# Side-chain changes in a minibinder against a PadR regulator

The surface covered by the binder ran from a group of helices across to a pair of strands and the loop between them. It was rich in lysine and arginine, with aromatic and other nonpolar groups among the charges. It belonged to PadR, a PadR family transcriptional regulator from Microbacteriaceae.

Target sequence: MTADVGAQMRKGVVEYCVLGLLSREPMYGWQLSDALTGAGLIASIGTLYPLLGRLRDNGWVTTFDRPSESGPVRKYYRLTDAGIDQLARFRAQWAPFARAVTGMVGEG

Starting minibinder, 79 residues: PSKLEEFLKRRKKRFMDEFEEYMDENREKFKEAEVEDDDDDGEEEARGEAIFAELLKENVERSKEDFARDFRAFLASLQ

The two are predicted to dock like this:
């Protein structure tokens, strides 16, 4: 039985990558998908939508509609105040966490 | 860019925006992809992909006549 190490490694971290992207500017779903798949953090856009649902349910992300020059309004995602706070907590802990893991698995 | 390239660009944007809204209208279906206490996030990915693929298929079927109509109007506009 082969476990999907990549999926296990991405668990819990990808959500904060989404928050990090949104901390720079609001983004729509296709933009988020392109950025995350391009970085190898999700396999495809179908993985993104359950994750976005969880972030919205947690109150960290919300949506708003932006006018479009042609066609329907475009839906954008953005951080809430709670999302900003959660990302800050992640940022504060990430460097020492990553150093510890790298020191134990990458230098053996 | 050619008139065809501009038409296709506008049509692509419209499709993507309409599909994004369709995904949002159906976002509760993605709760079916969530699994409790699972050790394999690959399963959640596979379920999400299946739901996404079905919604995409449904949306494409809904938009085929609209695209054909728009394309015929575009061709007529080249006269």
């Amino acid at each position: 039985m082969t476990a999907d190490v990549g999926a296990q490694m991405r668990k819990g971290v990808v959500e904060y990558c989404v928050l990090g992207l949104l901390s720079r500017e609001p983004m729509y779903g296709w933009q988020l998908s392109d950025a995350l798949t391009g970085a190898g953090l999700i396999a495809s856009i179908g993985t993104l939508y359950p994750l976005l649902g969880r972030l919205r349910d947690n109150g960290w992300v919300t949506t708003f509609d932006r006018p479009s020059e042609s066609g329907p309004v475009r839906k954008y995602y953005r951080l809430t105040d709670a999302g900003i706070d959660q990302l800050a907590r992640f940022r504060a802990q990430w460097a020492p966490f990553a150093r510890a893991v790298t020191g134990m698995v990458g230098e053996g | 860019p050619s008139k065809l390239e501009e038409f296709l660009k506008r049509r692509k944007k419209r499709f993507m925006d309409e599909f994004e809204e369709y995904m949002d209208e159906n976002r509760e279906k993605f709760k079916e992809a969530e699994v409790e206490d699972d050790d394999d996030d690959g399963e959640e990915e596979a379920r999400g992909e299946a739901i996404f693929a079905e919604l995409l298929k449904e949306n494409v079927e809904r938009s085929k006549e609209d695209f054909a109509r728009d394309f015929r109007a575009f061709l007529a506009s080249l006269q």

The binder's first helix lay along target W30, Y49 and the stretch from S68 to K75. Its second helix faced target S44 to T47 and the N-terminal region. Each mutant was made from, and compared with, the best design so far, called the template. Structures and outcomes alike were computed, so a prediction rather than an assay decided each result.

## 1. R10H

Compared with the template, the binder carrying R10H showed about the same predicted affinity. Binder R10, in the first helix, rested against target S70, and histidine did likewise. Binder R14 lost its contact with target G71 at no evident cost. This loop contact apparently needed neither the length nor the charge of arginine, and the starting design remained the template.

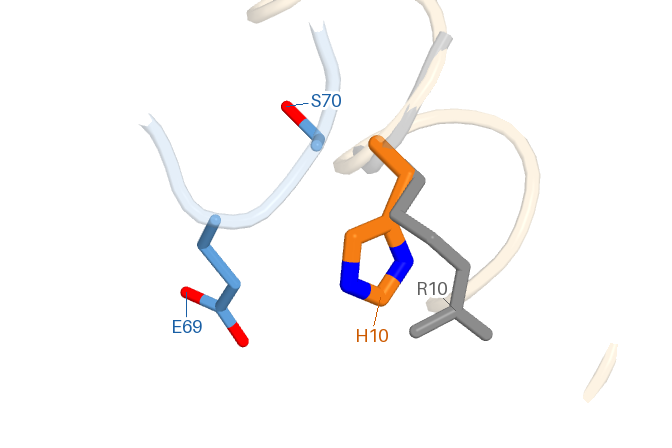
R10H beside target E69 and S70, with the old side chain in gray, the new one in orange and target residues in blue. Each close-up shows one of several predicted models, with close polar atoms joined by dashes; a bond that most other predictions lack is treated as absent in the text.

## 2. M16I

With M16I, binding was expected to stay level with the template. The first-helix methionine lay against target W30 and made a backbone hydrogen bond to it, whereas isoleucine met target Y28 and R74. Among other adjustments, binder E20 gained a hydrogen bond to the target W30 backbone, and binder K13 one to the target S70 backbone. Gains and losses may have cancelled, and the change was not kept.

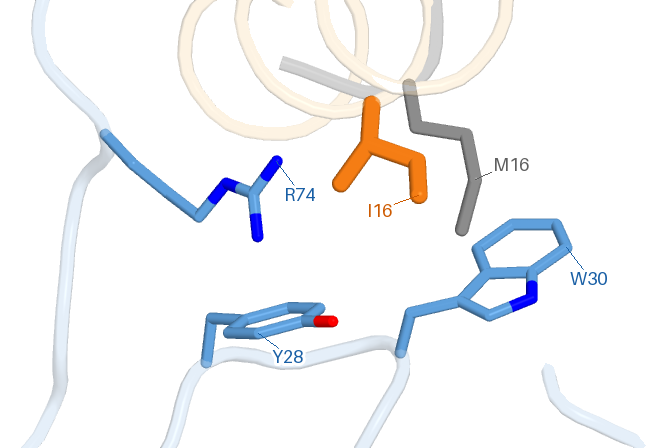
M16I with target Y28, W30 and R74.

## 3. D17L

After D17L, the modelled affinity was essentially the same. The aspartate, in the first helix, sat against target P72 and R74 and formed a salt bridge with the arginine. Leucine touched both residues without the charge pairing, which suggests that the bridge added little or that nonpolar contact made up for it. The template kept its aspartate.

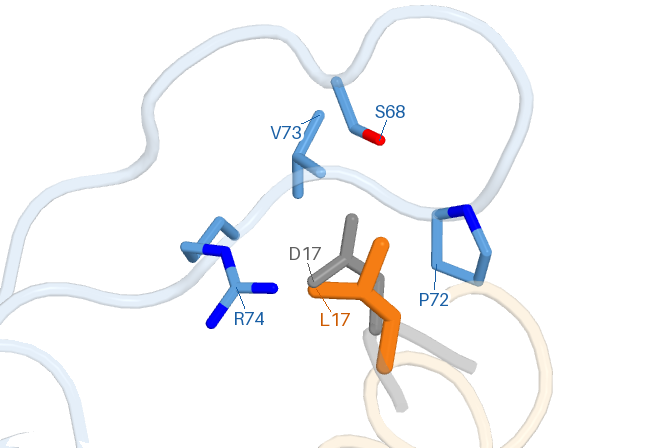
D17L beside target S68, P72, V73 and R74.

## 4. D24F

The predicted outcome of D24F was an improvement in binding. This first-helix aspartate had formed salt bridges with target R56 and K75. Phenylalanine gave up both but stayed against K75, and a ring lying along the lysine's methylene groups may have been worth more than ion pairs competing with water. New contacts also appeared at the target loop, including a salt bridge from binder K13 to target E69 and a hydrogen bond from binder D17 to target S70. This mutant became the template.

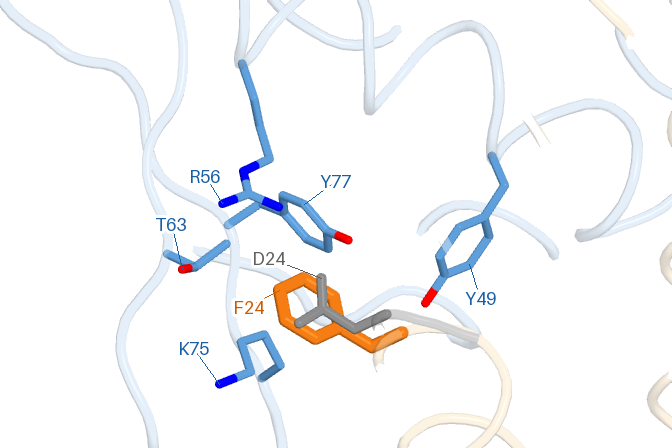
D24F among target Y49, R56, T63, K75 and Y77.

## 5. D41Y

Relative to the new template, the binder carrying D41Y gained predicted affinity. Binder D41, in the second helix, had paired with target K11 in the starting design but held no consistent contact in the template. Tyrosine reached target A7, R10 and K11. Its broad ring probably covered the alanine and the nonpolar stems of the two basic residues as a short carboxylate could not. D41Y was carried forward alongside D24F.

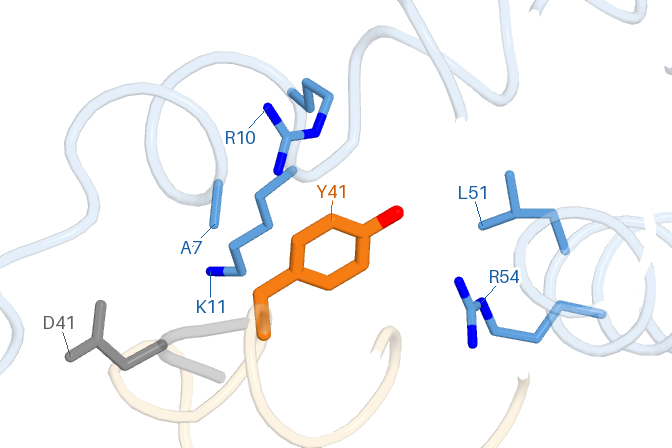
D41Y near target A7, R10 and K11, with the old binder superimposed on the new pose.

## 6. D38S

With D38S in place, binding was expected to remain about where it was. Aspartate and serine both touched target K11 from the loop between the binder's first two helices, and binder E49 picked up a contact with target G46. A negative charge seemed dispensable here despite the nearby lysine. The template was left as it stood.

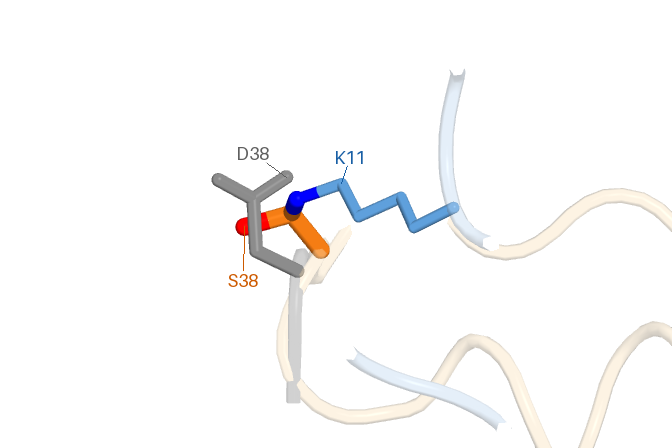
D38S next to target K11.

## 7. E45Y

After E45Y, the computed affinity was lower. The second-helix glutamate formed a salt bridge with target R10 and touched target T47, although it also lay near the like charge of target D4. Tyrosine retained only the T47 contact. Binder Y41 also came away from target R10, and contacts with target G46 and P50 were lost. The bridge probably outweighed any repulsion and may have helped seat the neighbouring residues, so the glutamate stayed.

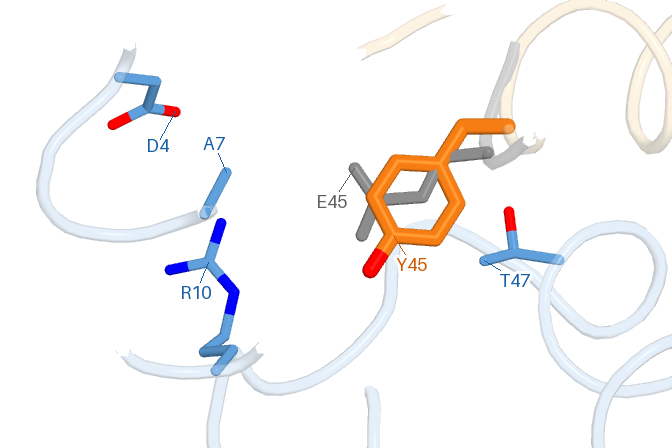
E45Y with target D4, A7, R10 and T47.

## 8. E49L

The outcome of E49L was a large loss in predicted binding. From the second helix, glutamate made hydrogen bonds to target S44 and the backbone of target T47. Leucine could make neither and only grazed target S44 and G46. Binder F52 gained a contact with target W30, but several others disappeared. The site appeared to need a hydrogen-bond acceptor, and the change was dropped.

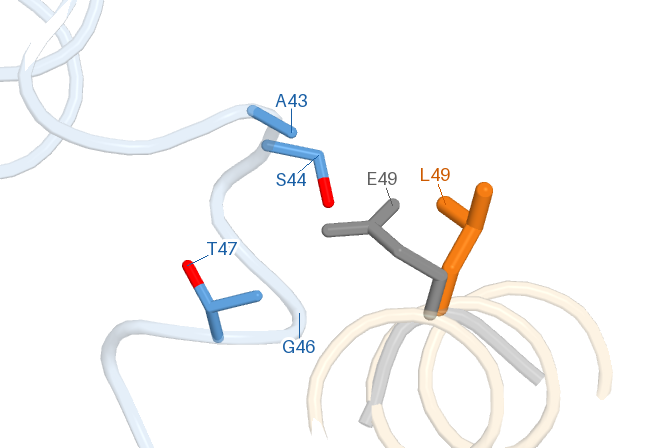
E49L beside target A43, S44, G46 and T47.

## 9. E20F

Against the template, the binder carrying E20F showed a steep drop in predicted affinity. This first-helix glutamate fitted against target Y28, G29 and W30 and hydrogen-bonded to the G29 backbone. The mutant could not be placed reliably, so its contacts offer no explanation. A bulky ring unable to accept that hydrogen bond was plausibly a poor fit so close to the target's main chain. E20 was retained.

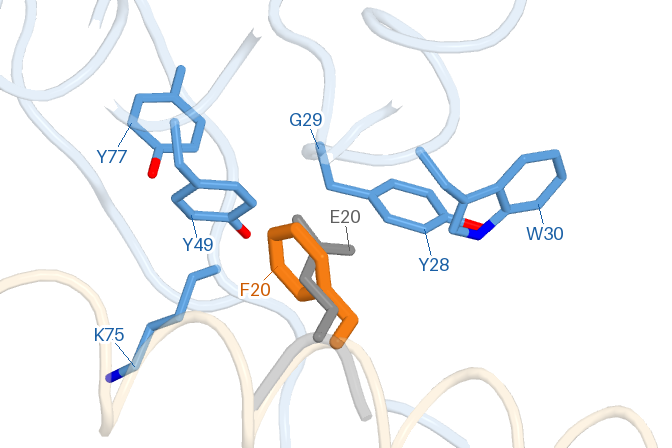
E20F among target Y28, G29, W30, Y49, K75 and Y77.

## 10. E21L

With E21L, binding was expected to increase over the template. Binder E21, in the first helix, had paired with target K75 at the start, but in the template it only brushed target P72. Leucine settled against target V73 and K75. The likely benefit was the exchange of an underused charge for nonpolar contact with the valine and the lysine's stem. E21L joined D24F+D41Y in the template.

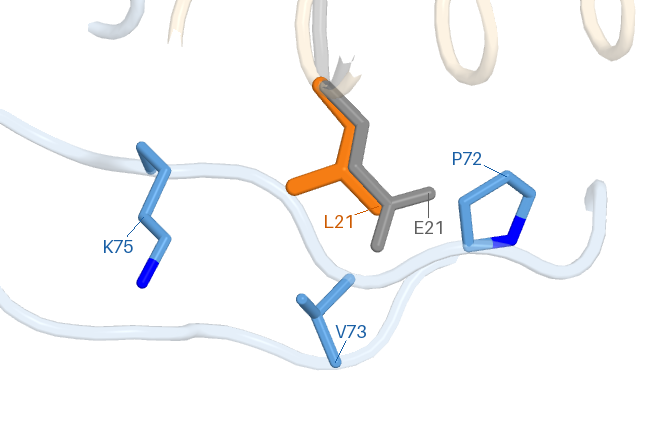
E21L beside target P72, V73 and K75.

## 11. K13A

After K13A, the predicted affinity was about the same. The first-helix lysine lay close to target R74, a potentially repulsive pairing. Alanine removed that charge and made only glancing contact with target S70, while binder D37 lost its backbone hydrogen bond to target K11. Either the repulsion was weak or its relief was offset, and the change was not adopted.

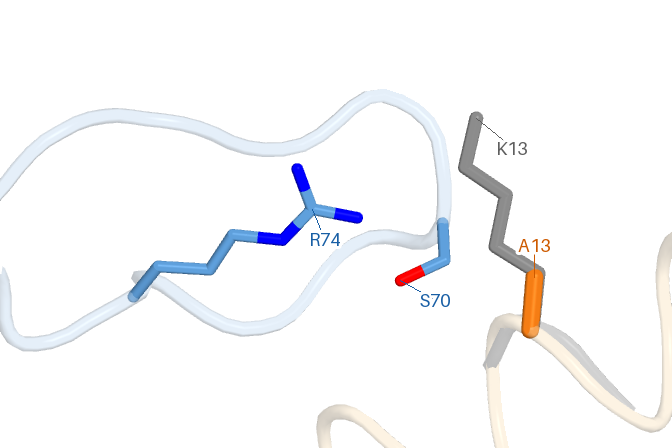
K13A with target S70 and R74.

## 12. F24K

The computed result of F24K was a large loss of binding. Phenylalanine in the first helix now rested on target T63 as well as K75. Lysine lost T63 and brought a positive charge up against K75, and binder D17 no longer hydrogen-bonded to target S70. Repulsion probably contributed, but phenylalanine had outperformed both an acid and a base here, which points to its nonpolar surface as the useful feature. F24 stayed.

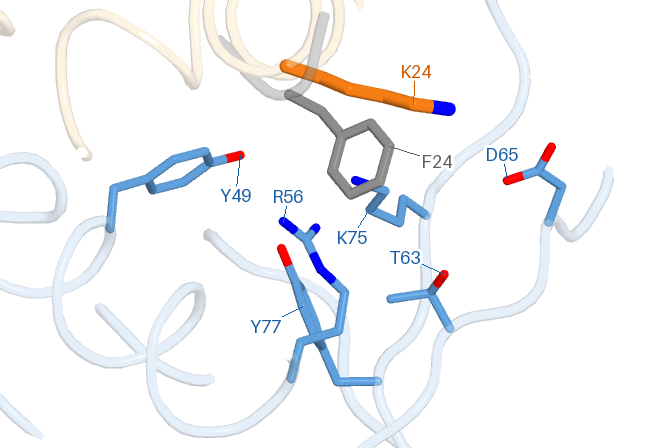
F24K among target Y49, R56, T63, D65, K75 and Y77.

## 13. F52I

In comparison with the template, the F52I binder lost predicted affinity. Both side chains met target I45 and G46 from the second helix, so the direct partners do not explain the difference. The smaller, branched isoleucine may have covered them less fully. Contacts shifted elsewhere too, with binder F30 leaving target G46 and binder D38 gaining a salt bridge to target K11. The template kept phenylalanine.

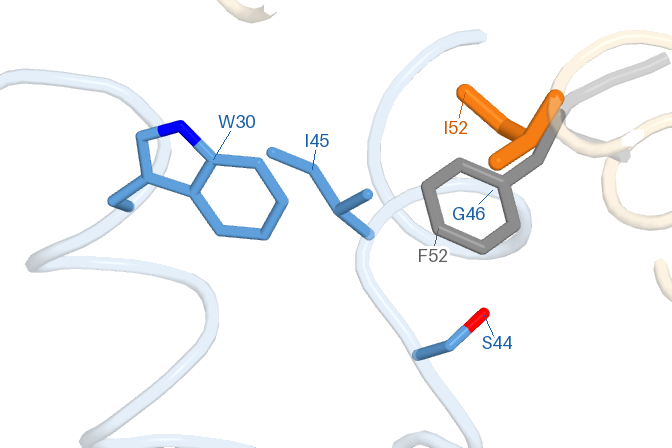
F52I beside target W30, S44, I45 and G46.

## 14. R27E

Once R27E was introduced, binding was expected to decrease. The first-helix arginine leaned on target Y49 while sitting near the like charge of target R56. Glutamate formed a salt bridge with R56, which looks attractive on paper, but it lost the tyrosine. Contact between the long arginine and the aromatic ring may have mattered more than matching the charges. The change was set aside.

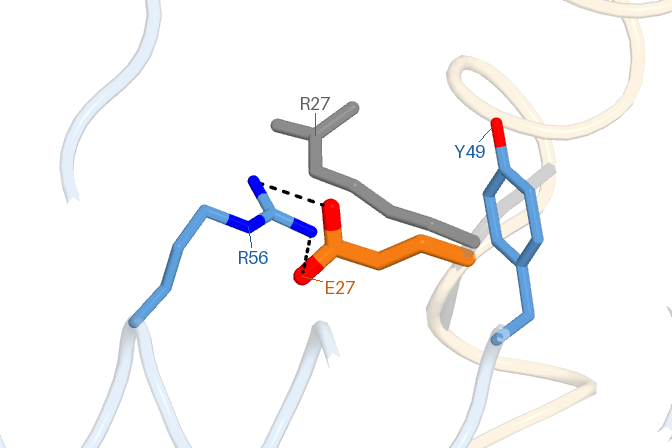
R27E with target Y49 and R56.

## 15. F30Y

After F30Y, the modelled affinity was much lower. Phenylalanine, late in the first helix, nestled against target G46, Y49 and P50. Tyrosine held the last two but lost G46, and binder R27 came off target Y49. Both losses also accompanied the milder F52I result, so they do not account for the size of this one. The added hydroxyl perhaps lacked room or a polar partner. F30 was kept.

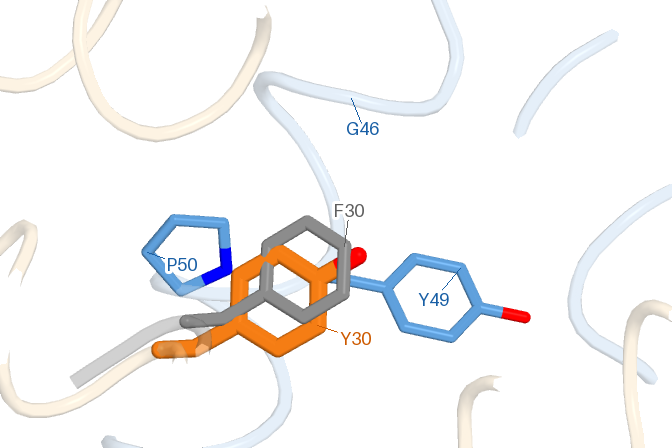
F30Y against target G46, Y49 and P50.

## 16. E34D

The predicted effect of E34D on binding was a loss. Glutamate, in the binder's connecting loop, lay along target R54, whereas aspartate formed a salt bridge with it. Binder R27 and F30 lost their respective contacts with target Y49 and G46, although new ones formed with target Y28 and L51. The shorter side chain may have reached its charged partner at the expense of nearby packing. The template did not change.

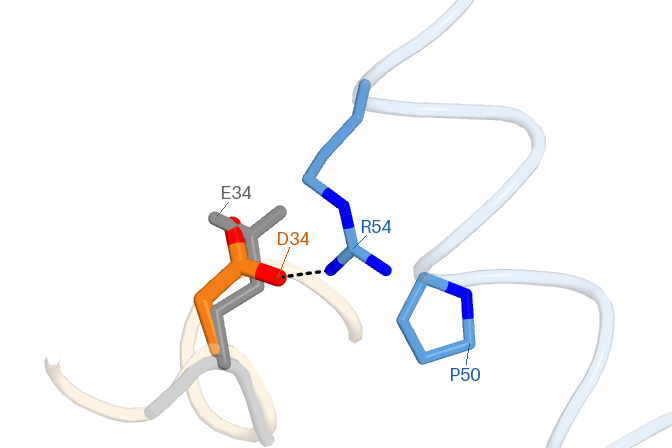
E34D beside target P50 and R54.

## The best design and what the predictions favor

The best design of the series carried E21L+D24F+D41Y and was predicted to bind far better than the start, with a confidently modelled interface.

Final sequence: PSKLEEFLKRRKKRFMDEFELYMFENREKFKEAEVEDDDDYGEEEARGEAIFAELLKENVERSKEDFARDFRAFLASLQ

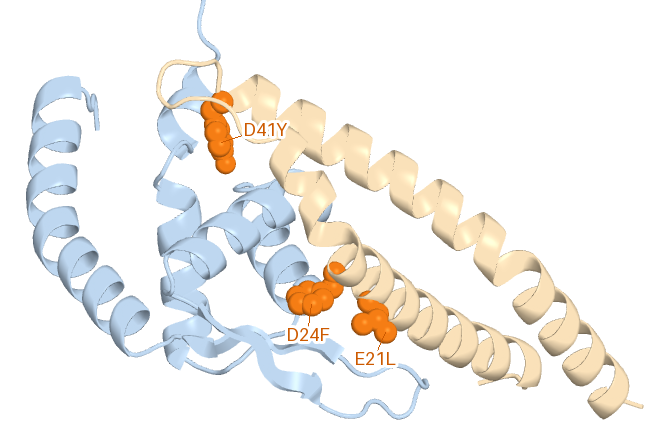
The whole final complex, with the target in pale blue, the binder in pale orange and the side chains of E21L+D24F+D41Y as orange spheres.

The predictions favor nonpolar surface against several of this target's basic side chains. That means leucine at binder position 21 against target V73 and K75, phenylalanine at 24 against target T63 and K75, and tyrosine at 41 over target A7, R10 and K11. They also favor phenylalanine at binder positions 30 and 52, which together cover target I45, G46, Y49 and P50.

Glutamate is preferred where it has specific partners: at binder position 20 for the target G29 backbone, at 49 for target S44 and the T47 backbone, and at 45 for target R10. Length appears useful in binder R27, against target Y49, and binder E34, along target R54. Binder positions 10, 13, 16, 17 and 38 each tolerated the one alternative tried.

The predictions argue most strongly against replacing binder E20 or E49 with a hydrophobic residue, putting lysine at position 24, or adding a hydroxyl to F30. They also discourage trading packing for a salt bridge, since at binder positions 24, 27 and 34 the residue that formed one was predicted to bind less well than one that simply lay against the target.